Researcher: The target is the CRISPR-associated endoribonuclease Cas2 from Spirosomataceae bacterium TFI 002: MLYLISYDIENDRLRTKVAKTLEKAQLQRIQYSVFLGEVSEKNLKDISIRIEKIRSEASDFNVICIPLHQPVIDTIFEIGDQPIDWAYFKGEKDFLII

The starting nanobody, numbered sequentially along its chain, is: QVQLQESGGGLVQAGGSLRLSCAASGSTDNVYLMDWDRQAPGKQRELVATIYKSGSTNYADSVKGRFTISRDNAKNTVYLQMNSLKPEDTAVYYCNAGEIDDDDDITDYWGQGTQVTVSS

A model of the two together, with the target as the first chain:
């Protein structure tokens, strides 16, 4: 399942730990505190366990996980000069060697 | 070591209520979440509700407003209060505990399950 994971974490060290957790789970950072990637149910649970351990040491710590089904993806509005590469995230695009 | 024992399942008519219990024993200090999952015959297991060590909760859409997960710290027990039961809630309900140790190794512990049957 494709997930968008966003966080708002005051403590810089804990924010870095959450970001590393998401990177190790092979999610891609698409904005400062926003990650996107394919996550299995098992891996989402593992991420949740790791994030809860990180949070139990702090306050001012919020994380949301949003499943993105195809109908939702089709309705997303984007404004700016760095559009999301949806073909890549849906697995329709490979690396370009040229 | 974490052992989980579910109880409170049974047969109930649609619109009725049940309360499931999951008693945790052993070394629970590294348990960071507990889930209720369910599996109907011939279907994949699905997440029903989660309670985190901090007390935050999450629910599957199909049970929001009808089910409540809670914890009694003194008894080391997690509950699932199931109200307004529907025939589609019929399943084996499993308790799960998610542990992460100091080496960042994750272990899932499962109970044996308790049957919930909702007749129409």
């Amino acid at each position: 399942m494709l997930y968008l994971i966003s966080y708002d974490i005051e403590n810089d060290r804990l924010r870095t730990k959450v970001a590393k957790t998401l990177e190790k789970a092979q999610l891609q950072r698409i904005q400062y505190s926003v990650f996107l990637g394919e996550v299995s149910e098992k891996n989402l649970k593992d991420i949740s366990i790791r994030i809860e351990k990180i949070r139990s040491e702090a306050s001012d710590f919020n994380v949301i996980c949003i499943p993105l089904h195809q109908p939702v993806i089709d309705t997303i509005f984007e404004i700016g000069d760095q559009p999301i590469d949806w073909a890549y995230f849906k697995g329709e695009k490979d690396f370009l060697i040229i | 070591q974490v052992q989980l024992q579910e109880s409170g399942g049974g047969l109930v008519q649609a619109g009725g209520s049940l309360r499931l219990s999951c008693a945790a024993s052993g070394s629970t200090d590294n348990v960071y979440l507990m889930d209720w999952d369910r599996q109907a015959p011939g279907k994949q297991r699905e997440l029903v509700a989660t309670i985190y060590k901090s007390g935050s909760t999450n629910y599957a859409d199909s049970v929001k407003g009808r089910f409540t997960i809670s914890r009694d710290n003194a008894k080391n027990t997690v509950y699932l209060q199931m109200n307004s039961l529907k025939p589609e809630d019929t399943a084996v309900y499993y308790c799960n505990a998610g542990e992460i140790d100091d080496d960042d190794d994750i272990t899932d512990y499962w109970g044996q399950g308790t049957q919930v049957t909702v007749s129409s």

Modeller: Every structure and outcome here is a computed view of the interface, not a laboratory measurement.

Researcher: The first mutant is Y32K+I100D. The binder's Tyr32, in CDR1, rests against target Glu52 and Lys53, and Ile100, in CDR3, against target Ile49, Arg50 and Lys53. Is it true that this mutant binds more poorly?

Modeller: Yes, predicted binding is far poorer, with no reliable placement on the target. Charged groups probably cannot replace that hydrophobic packing, though neither mutation can be blamed alone.

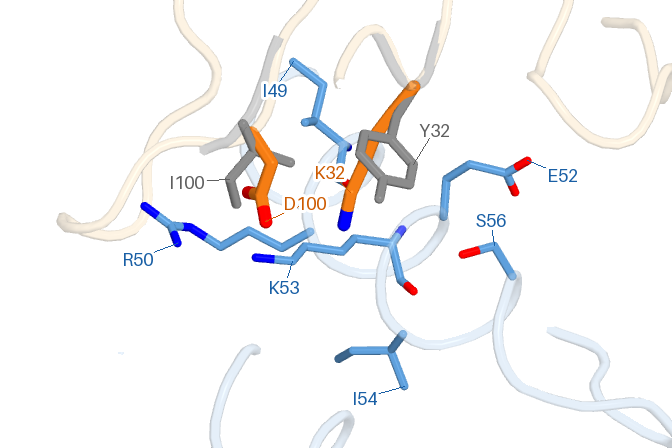
Y32K+I100D is overlaid on the earlier pose near target Ile49, Arg50, Glu52 and Lys53, with old side chains gray, new ones orange and target residues blue. Throughout, dashed lines are the polar contacts of just the one model drawn; a bond that most other predictions lack is treated as absent in the text.

Researcher: Tyr52, in CDR2, lies against target Ser48 and Glu52. Would you call Y52L a stronger or weaker binder?

Modeller: Neither; the prediction is comparable, so the starting design remains the baseline. Leucine loses Ser48 but still meets Glu52, suggesting that the ring is dispensable.

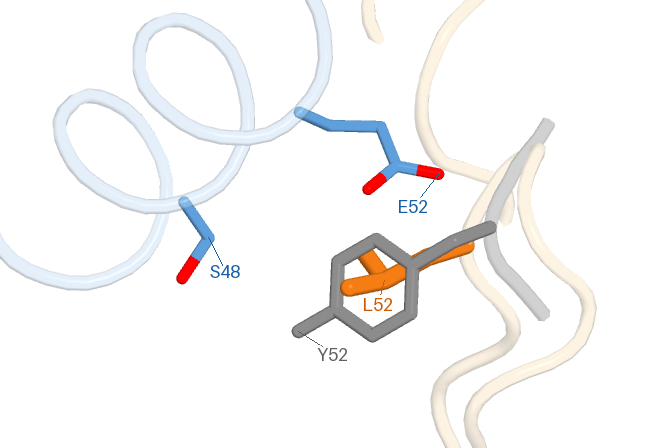
Y52L is shown with target Ser48 and Glu52.

Researcher: In CDR3, Asp101 makes a backbone hydrogen bond to target Lys53. Asp104 makes one to target Arg50 and a salt bridge with Lys53. Does D101N+D104W bind less or more avidly?

Modeller: About equally, as modelled, and it is not kept. Asn101 only grazes Lys53, while Trp104 retains the backbone bond and lies on target Arg50, Lys53 and Ile54. New packing may offset the lost polar contacts.

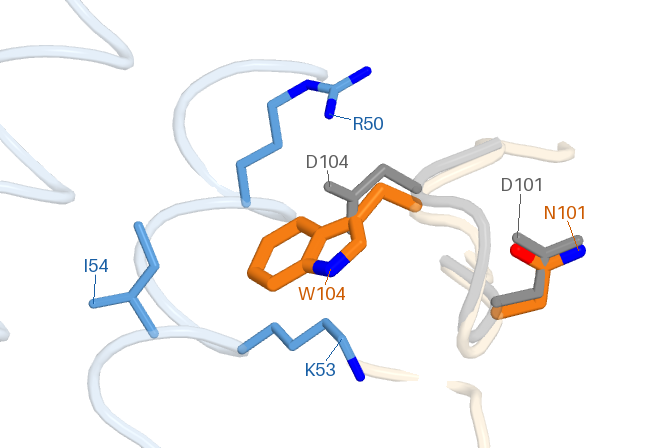
D101N+D104W is shown with target Arg50, Lys53 and Ile54.

Researcher: The binder's Ser56, in CDR2, just brushes target Arg55. So with S56V, does binding go down?

Modeller: Yes, predicted binding drops. Valine finds no lasting contact with the target. A small polar residue may suit this edge better, but the contacts explain little.

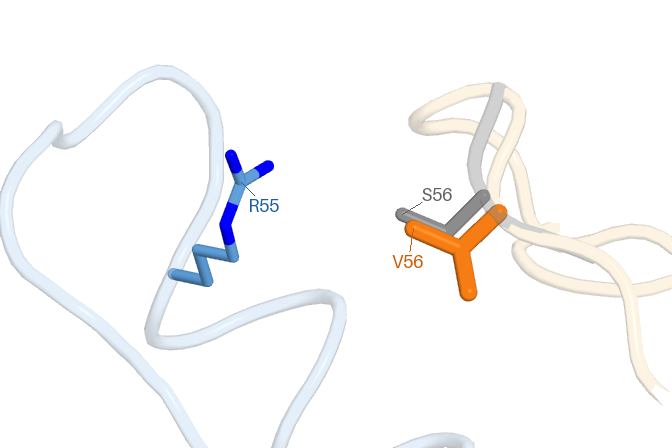
S56V is shown with target Arg55.

Researcher: Gly98, in CDR3, scarcely reaches target Ile49. Does G98L make the association less stable?

Modeller: Yes, far less stable in the prediction, with no dependable binding mode. There may be no room for a bulky side chain here.

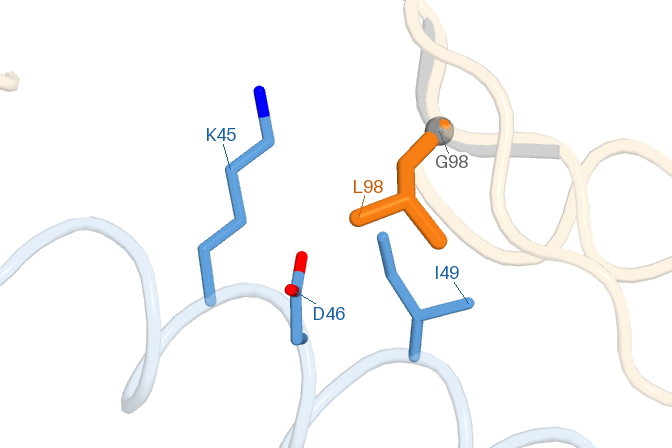
G98L is overlaid on the earlier pose near target Lys45, Asp46 and Ile49.

Researcher: Rate Y52S+E99D as a modification. The binder's Tyr52 contacts target Ser48 and Glu52, while Glu99, in CDR3, has no consistent target partner.

Modeller: Very harmful to predicted binding, and the binder's position becomes uncertain. Serine is plausibly too small to pack as tyrosine and leucine do, but E99D may contribute.

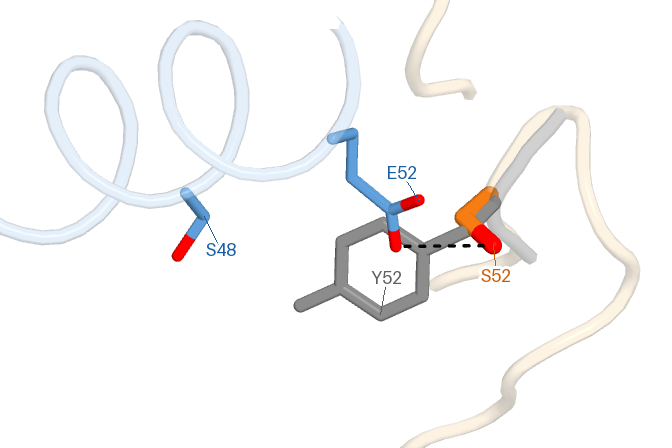
Y52S is shown with target Ser48 and Glu52.

Researcher: Ser54, in CDR2, hydrogen-bonds to target Glu52 and Arg55, with a backbone bond to Glu52 as well. Is it true that S54D binds more poorly than the baseline?

Modeller: Yes, it is expected to bind far more poorly, and no convincing complex emerges. Repulsion from Glu52 probably outweighs any attraction to Arg55.

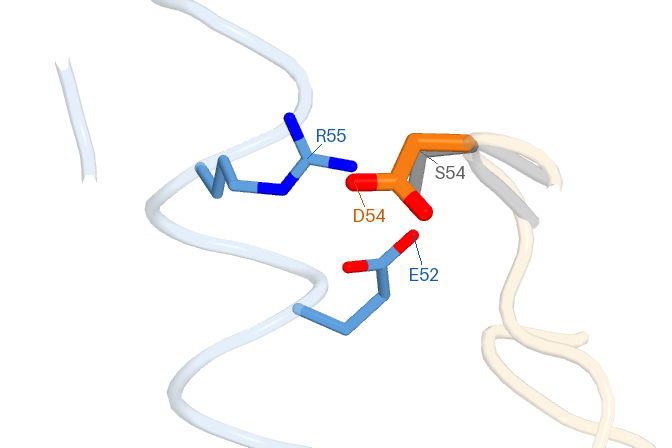
S54D is overlaid on the earlier pose near target Glu52 and Arg55.

Researcher: The binder's Ser56 skims target Arg55, and Ile106, in CDR3, nestles against target Asp46, Ile49 and Arg50. Would S56F+I106V give a stronger or weaker binder?

Modeller: A much weaker one by prediction, without a trustworthy pose. Valine may underfill the space at 106, or phenylalanine may fit badly at 56; the pair cannot separate these effects.

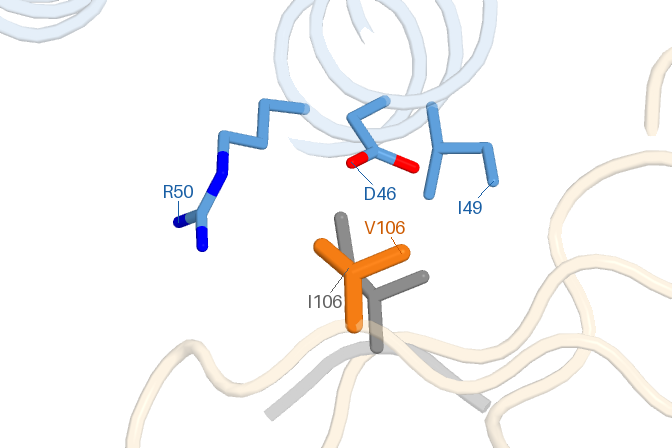
I106V is shown with target Asp46, Ile49 and Arg50.

Researcher: Leu33, in CDR1, leans on target Lys45 and Ile49, and Asp108, in CDR3, forms a salt bridge with that lysine. Does L33I+D108R bind less or more avidly?

Modeller: Far less avidly, as computed, and no clear arrangement is found. Putting a positive charge beside Lys45 is a likely cause, although L33I could also matter.

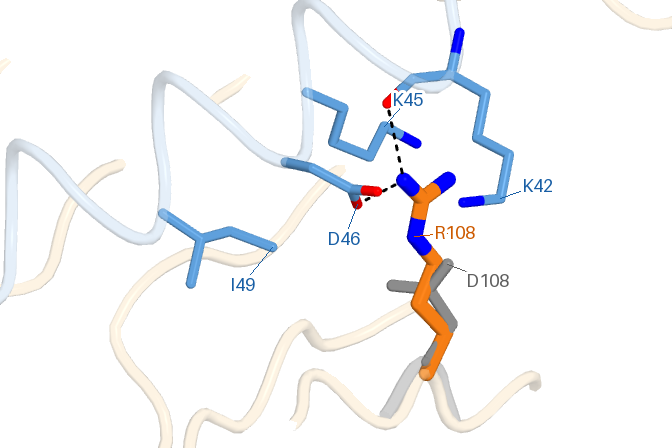
D108R is shown with target Lys42, Lys45, Asp46 and Ile49.

Researcher: Return to the binder's Gly98 and its faint contact with target Ile49. Does G98A destabilize the association?

Modeller: Yes, the modelled association is less stable. Alanine does pack against Ile49, but the binder's Lys53 loses its packing against target Glu52. Since leucine fares worse still, this position seems to need glycine's small size or backbone freedom.

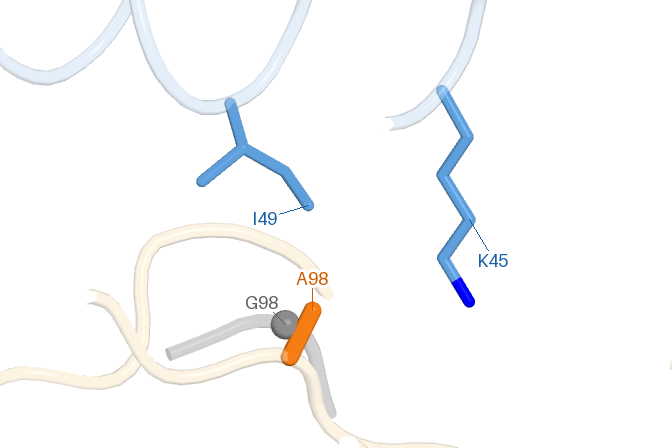
G98A is shown with target Lys45 and Ile49.

Researcher: How would you rate Y52H, which changes the binder ring lying against target Ser48 and Glu52?

Modeller: Most likely very harmful, with no well-defined complex predicted. Since leucine is tolerated, hydrophobic bulk seems to matter more than aromaticity, and histidine may be too polar.

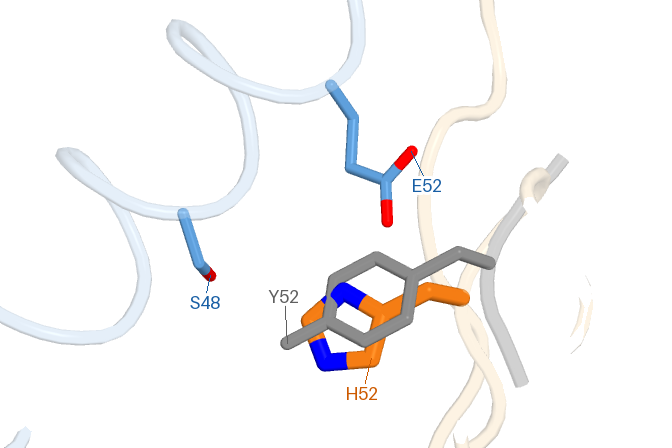
Y52H is shown with target Ser48 and Glu52.

Researcher: The binder's Asp108 pairs with target Lys45. Is it true that D108E binds more poorly than the baseline?

Modeller: No, it is predicted to bind more strongly and becomes the baseline. Glu108 forms salt bridges with target Lys42 and Lys45 and packs against the latter. Its longer reach apparently outweighs the nearby negative charge of target Asp46 and the loss of binder Tyr52's packing against target Ser48.

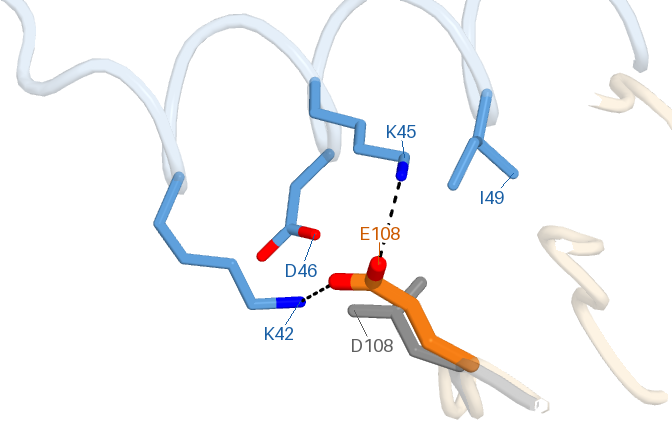
D108E is shown with target Lys42, Lys45, Asp46 and Ile49.

Researcher: In this baseline, the binder's Leu33 touches only target Ile49. Would adding L33R make a stronger or weaker binder?

Modeller: Stronger, by prediction, so it joins D108E in the baseline. Arg33 lies along target Lys45 and Ile49 and hydrogen-bonds to target Ser48. The binder's Tyr52 also regains its packing with Ser48 and hydrogen-bonds to it. Despite the positive lysine nearby, arginine probably fits because its long stem packs while its tip reaches a polar partner.

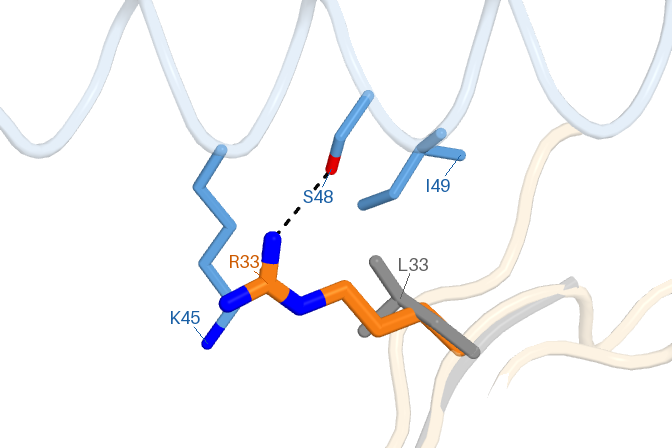
L33R is shown with target Lys45, Ser48 and Ile49.

Researcher: The binder's Ile106 still sits against target Asp46, Ile49 and Arg50. Does I106K bind less or more avidly than this baseline?

Modeller: Much less avidly in the prediction, with no credible docking. Lysine could in principle pair with Asp46, but poorer hydrophobic packing and repulsion from Arg50 probably dominate.

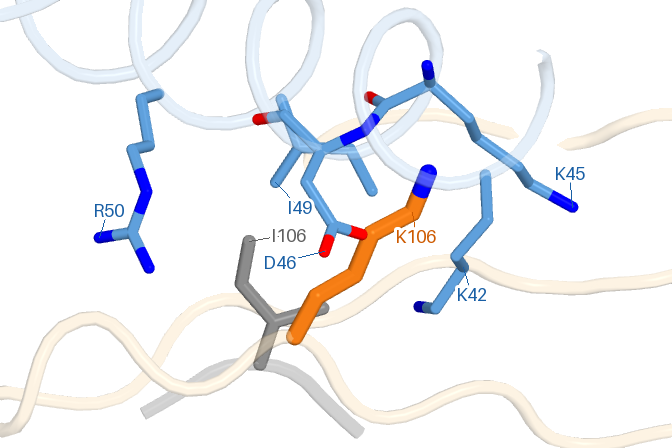
I106K is overlaid on the earlier pose near target Lys42, Lys45, Asp46, Ile49 and Arg50.

Researcher: So if I106P replaces that same packed isoleucine, does binding go down?

Modeller: Yes, computed binding drops sharply. The binder shifts, and Pro106 holds no persistent target contact. Binder Tyr52 loses its hydrogen bond to target Ser48, and binder Asp101 and Asp104 lose their bonds to target Lys53. Proline may both remove packing and distort CDR3.

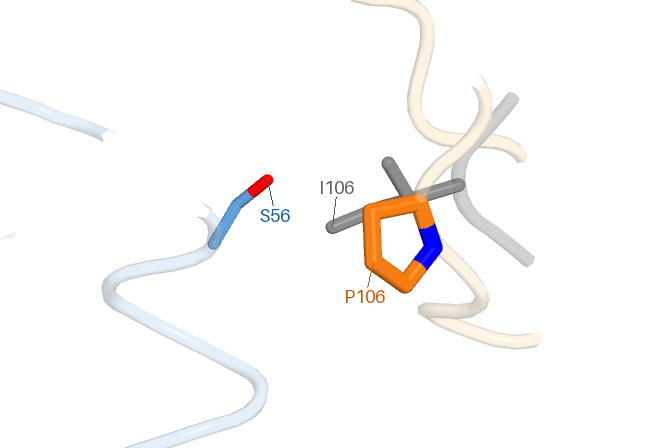
I106P is shown with target Ser56, with the old binder overlaid on the new pose.

Researcher: The binder's Tyr52 contacts target Ser48 and Glu52, hydrogen-bonding to the serine, while its Ser54 hydrogen-bonds to target Glu52 and Arg55. Does Y52L+S54L make the association less stable?

Modeller: No, the predicted association becomes more stable, and both mutations are kept. Leu52 rests on Glu52. Leu54 retains the backbone bond to Glu52 and packs against target Glu52, Arg55 and Ser56. The binder's own Ser56 gains a hydrogen bond to Arg55, though its framework Asp37 comes near the like-charged target Glu41. Y52L alone is neutral on the starting design, which points to Leu54's packing as the gain, but no mutant isolates S54L.

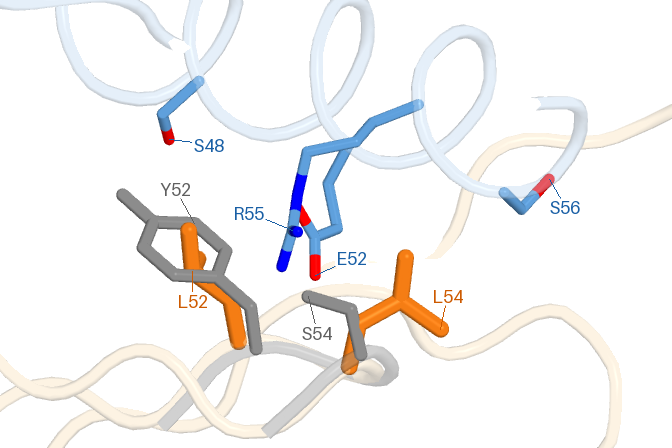
Y52L+S54L is shown with target Ser48, Glu52, Arg55 and Ser56.

Researcher: Which design is best overall?

Modeller: The one carrying L33R+Y52L+S54L+D108E, which has a confidently modelled interface and is predicted to bind far better than the start: QVQLQESGGGLVQAGGSLRLSCAASGSTDNVYRMDWDRQAPGKQRELVATILKLGSTNYADSVKGRFTISRDNAKNTVYLQMNSLKPEDTAVYYCNAGEIDDDDDITEYWGQGTQVTVSS

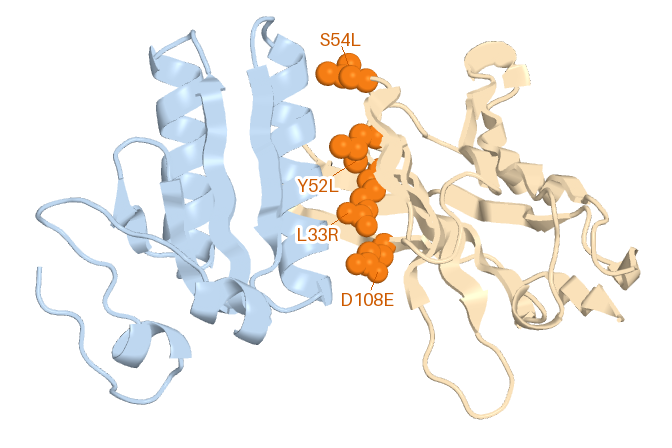
The whole final complex shows the target in pale blue and the binder in pale orange, with side chains that differ from the start as orange spheres.

Researcher: What does this target want from a binder?

Modeller: The predictions favor packing along its helical surface, over Ile49 and the long side chains of the charged residues around it. On the binder, that means Tyr32, Ile100 and Ile106, with hydrophobic bulk at 52 and, alongside Leu52, leucine at 54. Arg33 combines packing with a hydrogen bond to target Ser48.

They also favor acidic and polar partners for the target's lysines. In the final design, binder Asp35 and Asn96 engage Lys45, while Glu108 packs against it and forms a salt bridge with Lys42. Binder Asp101 and Asp104 hold target Lys53, though asparagine and tryptophan together do about as well.

The predictions argue for keeping binder Gly98 and Ser56, and for avoiding histidine at 52, aspartate at 54, and lysine or proline at 106. Charges at 32 and 100, serine at 52, valine at 106 and arginine at 108 also look unfavorable, though that evidence comes only from paired mutations.